Student: The target is a channel-forming colicin domain-containing protein from Verrucomicrobiales, possibly just one domain of it: MPVNGLLLTLTEDEKLAQDALLVVAGREDIELGERTGRWQPVVVETEGTRQSHEVHEWLQSVEGVLMVDVVFSSVSEPGEKVKSSDQEANQKAGERSRETDAELPSE

The starting design is a 90-residue minibinder: HFHFEFYLNPSDKSKFGDEMEKFVEEAQEKIRQVKDPEKKKRAFIALFMIYAKLIIEYKQNPNMSEEEFDKLLSEREQEFLEEYAKIKAQ

The two are predicted to dock like this:
Amino acid sequence: MPVNGLLLTLTEDEKLAQDALLVVAGREDIELGERTGRWQPVVVETEGTRQSHEVHEWLQSVEGVLMVDVVFSSVSEPGEKVKSSDQEANQKAGERSRETDAELPSE
Amino acid sequence: HFHFEFYLNPSDKSKFGDEMEKFVEEAQEKIRQVKDPEKKKRAFIALFMIYAKLIIEYKQNPNMSEEEFDKLLSEREQEFLEEYAKIKAQ
């Protein structure tokens, strides 16, 4: 199950920010962390990457939420990553199919 | 098994960004040693909550001195180690 840690930046309008947090807290796939000032950490746990994306877009649409930053995200990959030790054999096939942001300097 | 990756907020490459990144990387290395998937997940969530505190503290005082930041960072590092130890002990 994908897990994402997001940091919400709330509007400086305190009333609207409070209303926004009530709306956000109404979702079962979201857990609120400790709010400090206008920043609200949230943990989103969903059944798939598509639902995670939908929740992220929805959060951006909530009136009073100014910004949604991704602080961490889970990647649904097998825990066994033996393939990364054999990455120099790339040019002949030129097939590299998937990627992770943590591997930007991919061979 | 699921796999956690931390994305640092790249837009906040301030004077302390390297130190914040180092904290997260060292903490993640400790979490990778946890074999129990549920404990590993709890540890990553704990790290997120603690790192979020550090991000917010910096956002509230971006002109803080190096001494002020070092104190906050040390406190967040200690907080993580305590949470990590609790999670491992279960």

Where do they meet?

Tutor: The binder's first strand pairs with the target strand running from Val71 to Val75. Its third helix covers a largely hydrophobic sheet that includes the target's Val3, Leu7, Trp39, Pro41 and Val43. All the structures and binding effects here are computed predictions, not laboratory measurements. Each variant is compared with the baseline, the best design so far.

Student: Take M49Y. The binder's Met49, in the third helix, rests on target Gly33. Which is predicted to bind more tightly, variant or baseline?

Tutor: The variant, which becomes the baseline. Tyr49 keeps Gly33 and also reaches the target's Pro41 and Val43, although binder Ala52 loses its packing on Pro41. The broad ring probably covers this hydrophobic patch better.

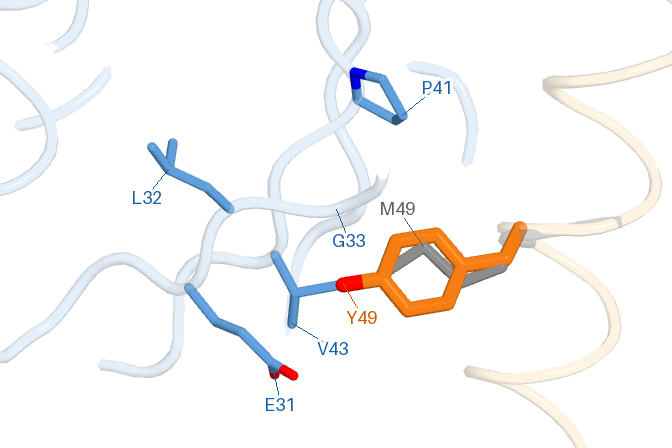
M49Y near target Gly33, Pro41 and Val43, with the old side chain gray, the new one orange and target residues blue. The close-ups each come from a single predicted structure, whose polar contacts are dashed; some don't hold up in repeat predictions, and the text doesn't count them.

Student: In E5K+K53I+K59N, binder Glu5 pairs backbones with target Ser73, Lys53 grazes target Glu34, and Lys59 lies on target Trp39. What happens to affinity?

Tutor: It is predicted to fall sharply. Lys5 only brushes target Val71, and Ile53 and Asn59 make no steady contact. Losing both strand pairing and tryptophan packing could explain it, but the substitutions aren't separated.

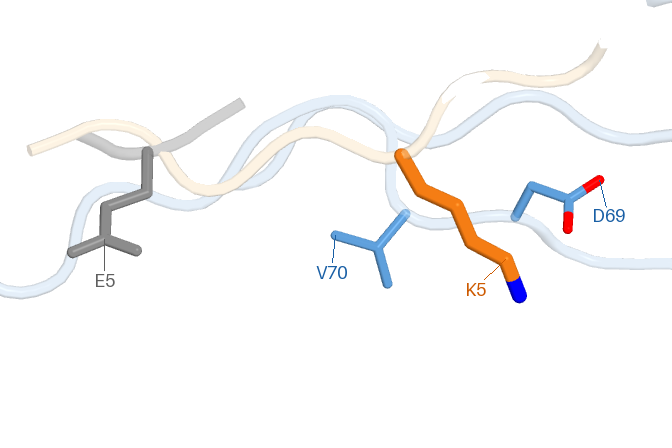
E5K near target Asp69 and Val70, with the old binder overlaid on the new pose.

Student: Is H1Y+E5D+F48A favourable? Binder His1 skims target residues 75 to 77, Glu5 pairs with target Ser73, and Phe48 nestles among the target's Gly5, Leu6, Pro41, Val42, Val43, Val71 and Phe72.

Tutor: No, it is predicted to be unfavourable. Tyr1 and Asp5 have no stable contacts, Ala48 retains only target Phe72, and the binder shifts, losing its pairing with target Val75. Removing the central ring plausibly leaves a cavity, though aspartate also suits strands poorly.

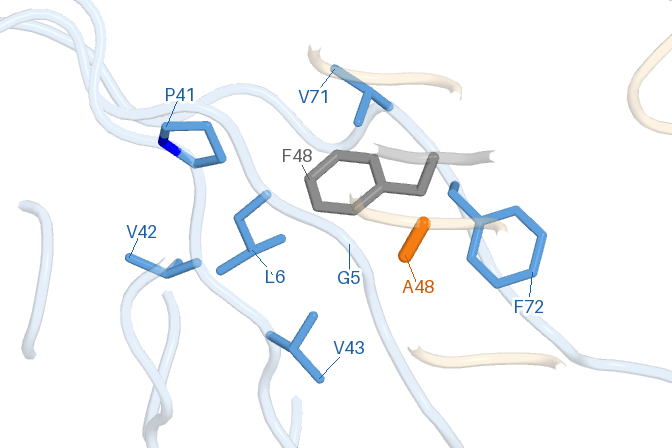
F48A amid target Gly5, Leu6, Pro41, Val43, Val71 and Phe72.

Student: Binder Ala52 now only grazes target Pro41. Does A52L reduce affinity?

Tutor: Yes, the predicted drop is large. Leu52 reaches the target's Leu7, Pro41 and Val71, but binder Ile55 comes off Val71 and Lys59 off target Trp39. The extra bulk may prop the helix away from the sheet.

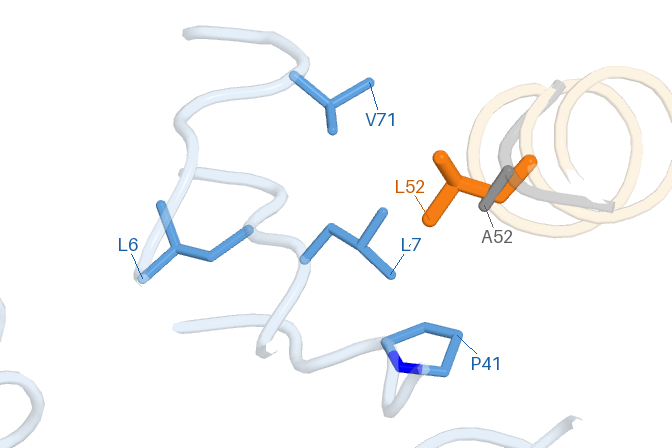
A52L beside target Leu7, Pro41 and Val71.

Student: Compare F2Y+Y49M+Q60K with the baseline. Binder Phe2 brushes target Met1 and Val75, Tyr49 covers its patch around target Pro41, and Gln60 leans on target Trp39. Which binds better?

Tutor: The baseline, by prediction. Tyr2 hydrogen-bonds to the backbone of target Met1 and meets target Ser74, but Met49 retreats to Gly33 alone and Lys60 hardly reaches the target's Thr36 and Trp39. Undoing the earlier tyrosine substitution probably contributes.

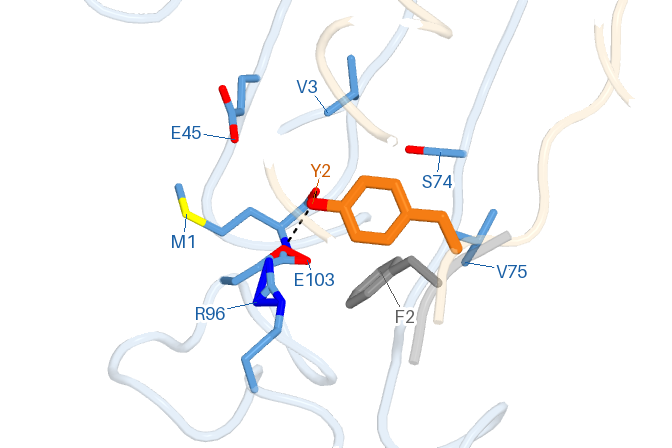
F2Y near target Met1, Ser74 and Val75, with the old binder overlaid on the new pose.

Student: F48T+Y49S replaces the binder's two rings on target Pro41 and Val43. What does that do to affinity?

Tutor: It lowers predicted affinity greatly. Thr48 holds just the target's Gly5, Pro41 and Val43, while Ser49 hydrogen-bonds to the backbone of target Glu34. The binder moves and loses pairing with target Ser73 and Val75. Small polar side chains seem unable to fill this hydrophobic space.

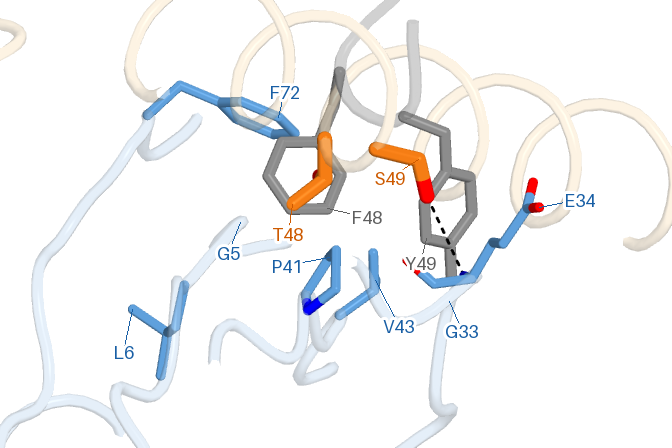
F48T+Y49S near target Gly5, Glu34, Pro41 and Val43.

Student: Is H3I+I55M+K59G a favourable change? Binder His3 pairs with target Val75 and touches Glu77, while Ile55 and Lys59 rest on the target's Val71 and Trp39, respectively.

Tutor: The prediction is unfavourable. Ile3 and Met55 preserve their contacts, but Gly59 has no side chain to lay on the tryptophan. Glycine also destabilizes helices, making it the likeliest cause.

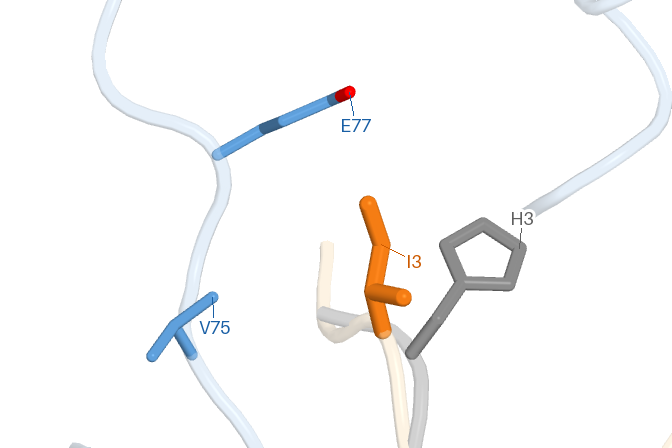
H3I beside target Val75 and Glu77, with the old binder overlaid on the new pose.

Student: Does F2T+I56Q weaken binding? Binder Phe2 is only lightly engaged, while Ile56 sits against the target's Leu7, Thr36 and Trp39.

Tutor: Yes, predicted binding weakens. Thr2 skims target residues 74 to 76. Gln56 keeps isoleucine's partners and adds a hydrogen bond to the Thr36 backbone, but binder Ile55 leaves target Val71. That bond may not repay burying a polar amide.

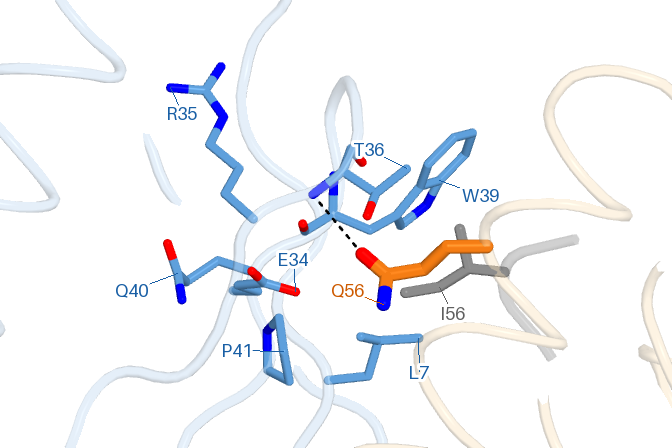
I56Q among target Leu7, Thr36 and Trp39.

Student: Consider F2T+F4Q+Y51F. Binder Phe2 grazes target Met1 and Val75, Phe4 lies on target Phe72 and Ser74, and Tyr51 meets target Val71. Does the variant or the baseline bind more tightly?

Tutor: The variant is predicted to, and all three substitutions carry forward. Thr2 settles on Val75, Gln4 keeps its partners while hydrogen-bonding to Ser74, and Phe51 stays on Val71. The new bond and a less polar ring beside the valine may both help, but neither is isolated.

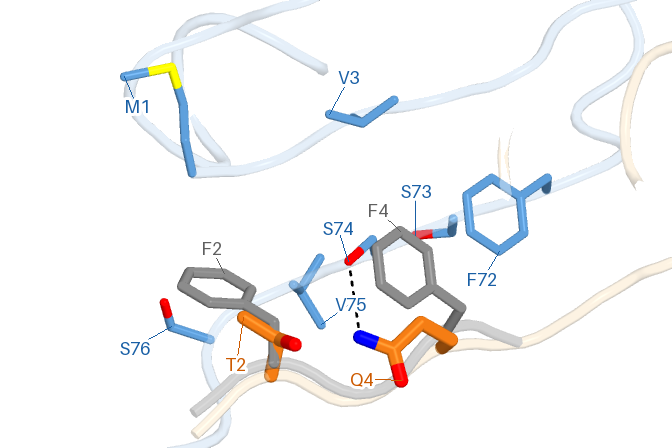
F4Q and F2T near target Phe72, Ser74 and Val75.

Student: How does F6G+N9L+Y49F affect affinity? Binder Phe6 covers target Val71 and Phe72, Asn9 hydrogen-bonds to target Asp69, and Tyr49 touches the target's Gly33, Pro41 and Val43.

Tutor: Modelled affinity falls steeply. Gly6 and Leu9 lose their hold, the binder repositions, and pairing with target Val75 goes. Phe49 spreads onto the target's Glu31, Leu32 and Val42 as well, so the damage more likely starts around the binder's strand.

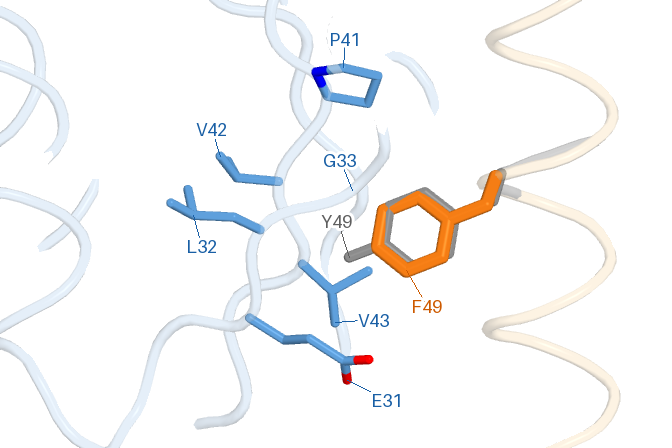
Y49F near target Glu31, Gly33, Pro41 and Val43, with the old binder overlaid on the new pose.

Student: Binder Lys41 forms a salt bridge with target Glu45, and Lys59 lies along target Trp39. Is K41V+K59Q favourable?

Tutor: No, it is predicted to be strongly unfavourable. Val41 scarcely reaches target Val3, and Gln59 scarcely reaches Trp39. The binder shifts, losing contacts with the target's Asp69, Val71 and Val75. Both replacements may be too short to anchor the helix.

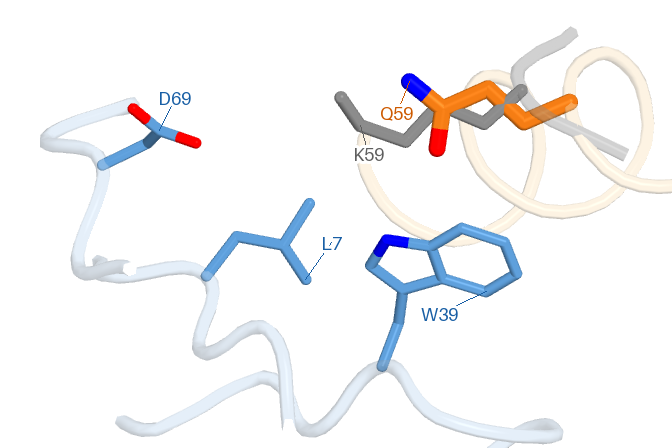
K59Q near target Leu7, Trp39 and Asp69.

Student: Does H3Q+I56Y reduce affinity? Binder His3 pairs with target Val75, and Ile56 fits against the target's Leu7, Thr36 and Trp39.

Tutor: Yes, greatly, in the prediction. The binder is displaced, Gln3 loses its pairing, and Tyr56 keeps Thr36 and Trp39 but misses Leu7. The ring may be too bulky there, though either substitution could contribute.

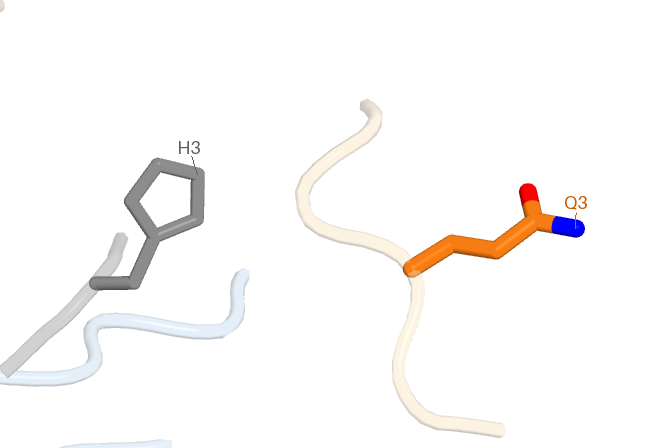
H3Q with the old binder overlaid on the new pose and no target residue close enough to draw.

Student: K41L+K59R changes the binder's lysines on target Glu45 and Trp39. Which binds more tightly, this variant or the baseline?

Tutor: The prediction favors the variant, making it the baseline. Leu41 trades the salt bridge for packing on target Val3. Arg59 keeps Trp39 and forms a salt bridge with target Asp69, while binder Ile55 gains target Leu7. Compared with valine and glutamine, these longer side chains apparently reach their partners, though their shares of the gain are unknown.

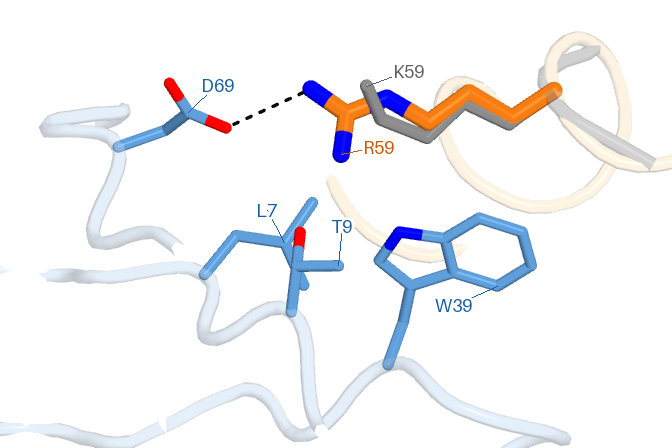
K59R near target Trp39 and Asp69, with the old binder overlaid on the new pose.

Student: What does L8K+I56A do to affinity? Binder Leu8 brushes target Ala93, and Ile56 still contacts the target's Leu7, Thr36 and Trp39.

Tutor: It lowers it, as modelled. Lys8 has no steady partner and Ala56 misses Leu7. Binder Asn9 and Ile55 also let go of the target's Asp69 and Val71. Alanine probably underfills the site, though the lysine may matter too.

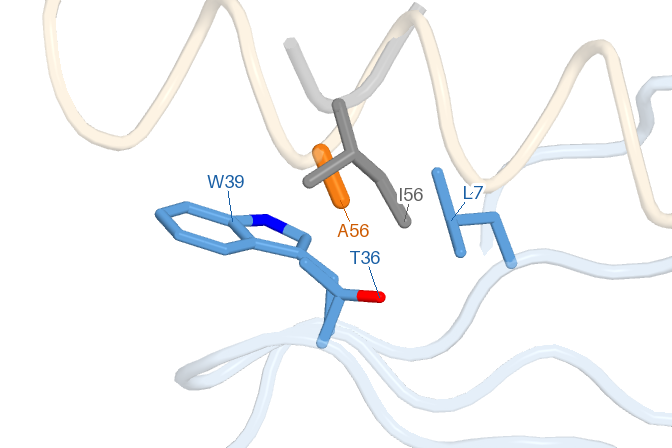
I56A beside target Leu7, Thr36 and Trp39.

Student: Binder Phe6 rests on target Val71 and Phe72. Is F6W favourable?

Tutor: It is predicted to be about neutral, so the baseline stays. Trp6 touches the same residues, suggesting room for a larger ring but little to gain from it.

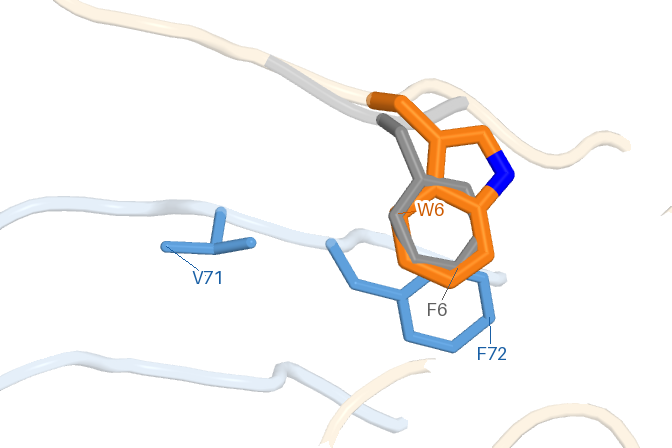
F6W against target Val71 and Phe72.

Student: Does Y7Q+I56P reduce affinity? Binder Tyr7 pairs with target Val71 and lies against Val70, Val71 and Ser73, while Ile56 occupies its site by target Leu7 and Trp39.

Tutor: Yes, the computed loss is large. Neither new residue keeps a steady contact, and the binder shifts, breaking hydrogen bonds to target Ser74 and Glu77. Proline probably disrupts the helix while the strand loses an aromatic anchor.

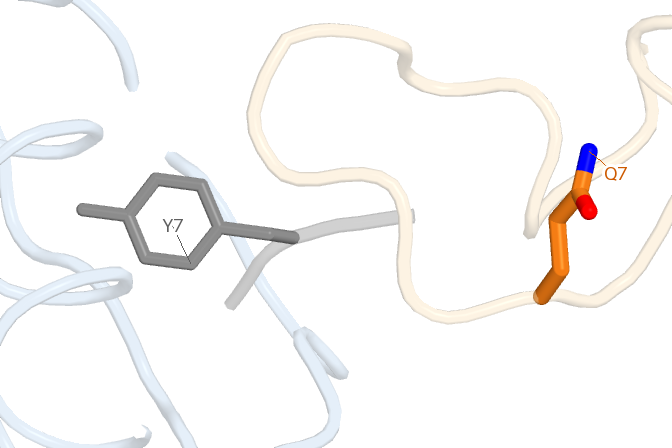
Y7Q with the old binder overlaid on the new pose and no target residue close enough to draw.

Student: Which design is best overall?

Tutor: The one carrying F2T+F4Q+K41L+M49Y+Y51F+K59R. It is predicted to bind far better than the start, with a confidently modelled interface. Its sequence is: HTHQEFYLNPSDKSKFGDEMEKFVEEAQEKIRQVKDPEKKLRAFIALFYIFAKLIIEYRQNPNMSEEEFDKLLSEREQEFLEEYAKIKAQ

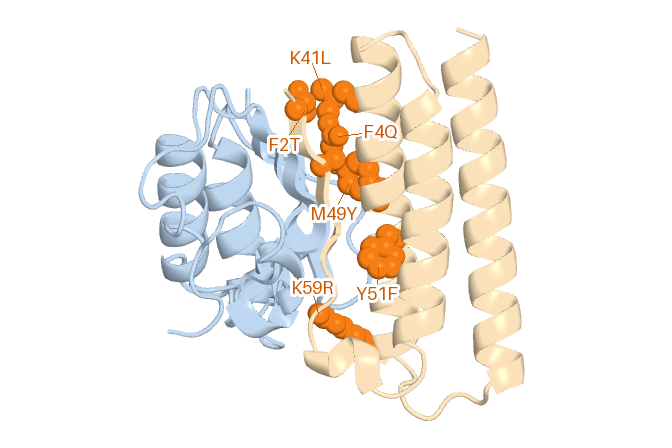
The final complex, with the target pale blue, the binder pale orange and side chains that differ from the start as orange spheres.

Student: So what does this target want from a binder?

Tutor: The predictions favor a paired strand beside a closely fitting hydrophobic helix. Binder residues 3, 5 and 7 pair with the target's Val75, Ser73 and Val71. The best design supports them with aromatic rings at 6 and 7, and hydrogen bonds from Gln4 and Asn9 to target Ser74 and Asp69.

On the binder's helix, they favor Phe48 at the centre, Tyr49 over target Pro41 and Val43, a small residue at 52 and isoleucine at 56. Phe51 and Ile55 cover target Val71, Leu41 reaches target Val3, and Arg59 engages both target Trp39 and Asp69.

Avoid bulk at 52, small side chains at 48 or 59, and glycine or proline within these binding elements. Apart from positions 49 and 52 and the neutral swap at 6, these preferences rest on combined substitutions and are less certain. An added contact seems to help only when the rest of the interface stays seated.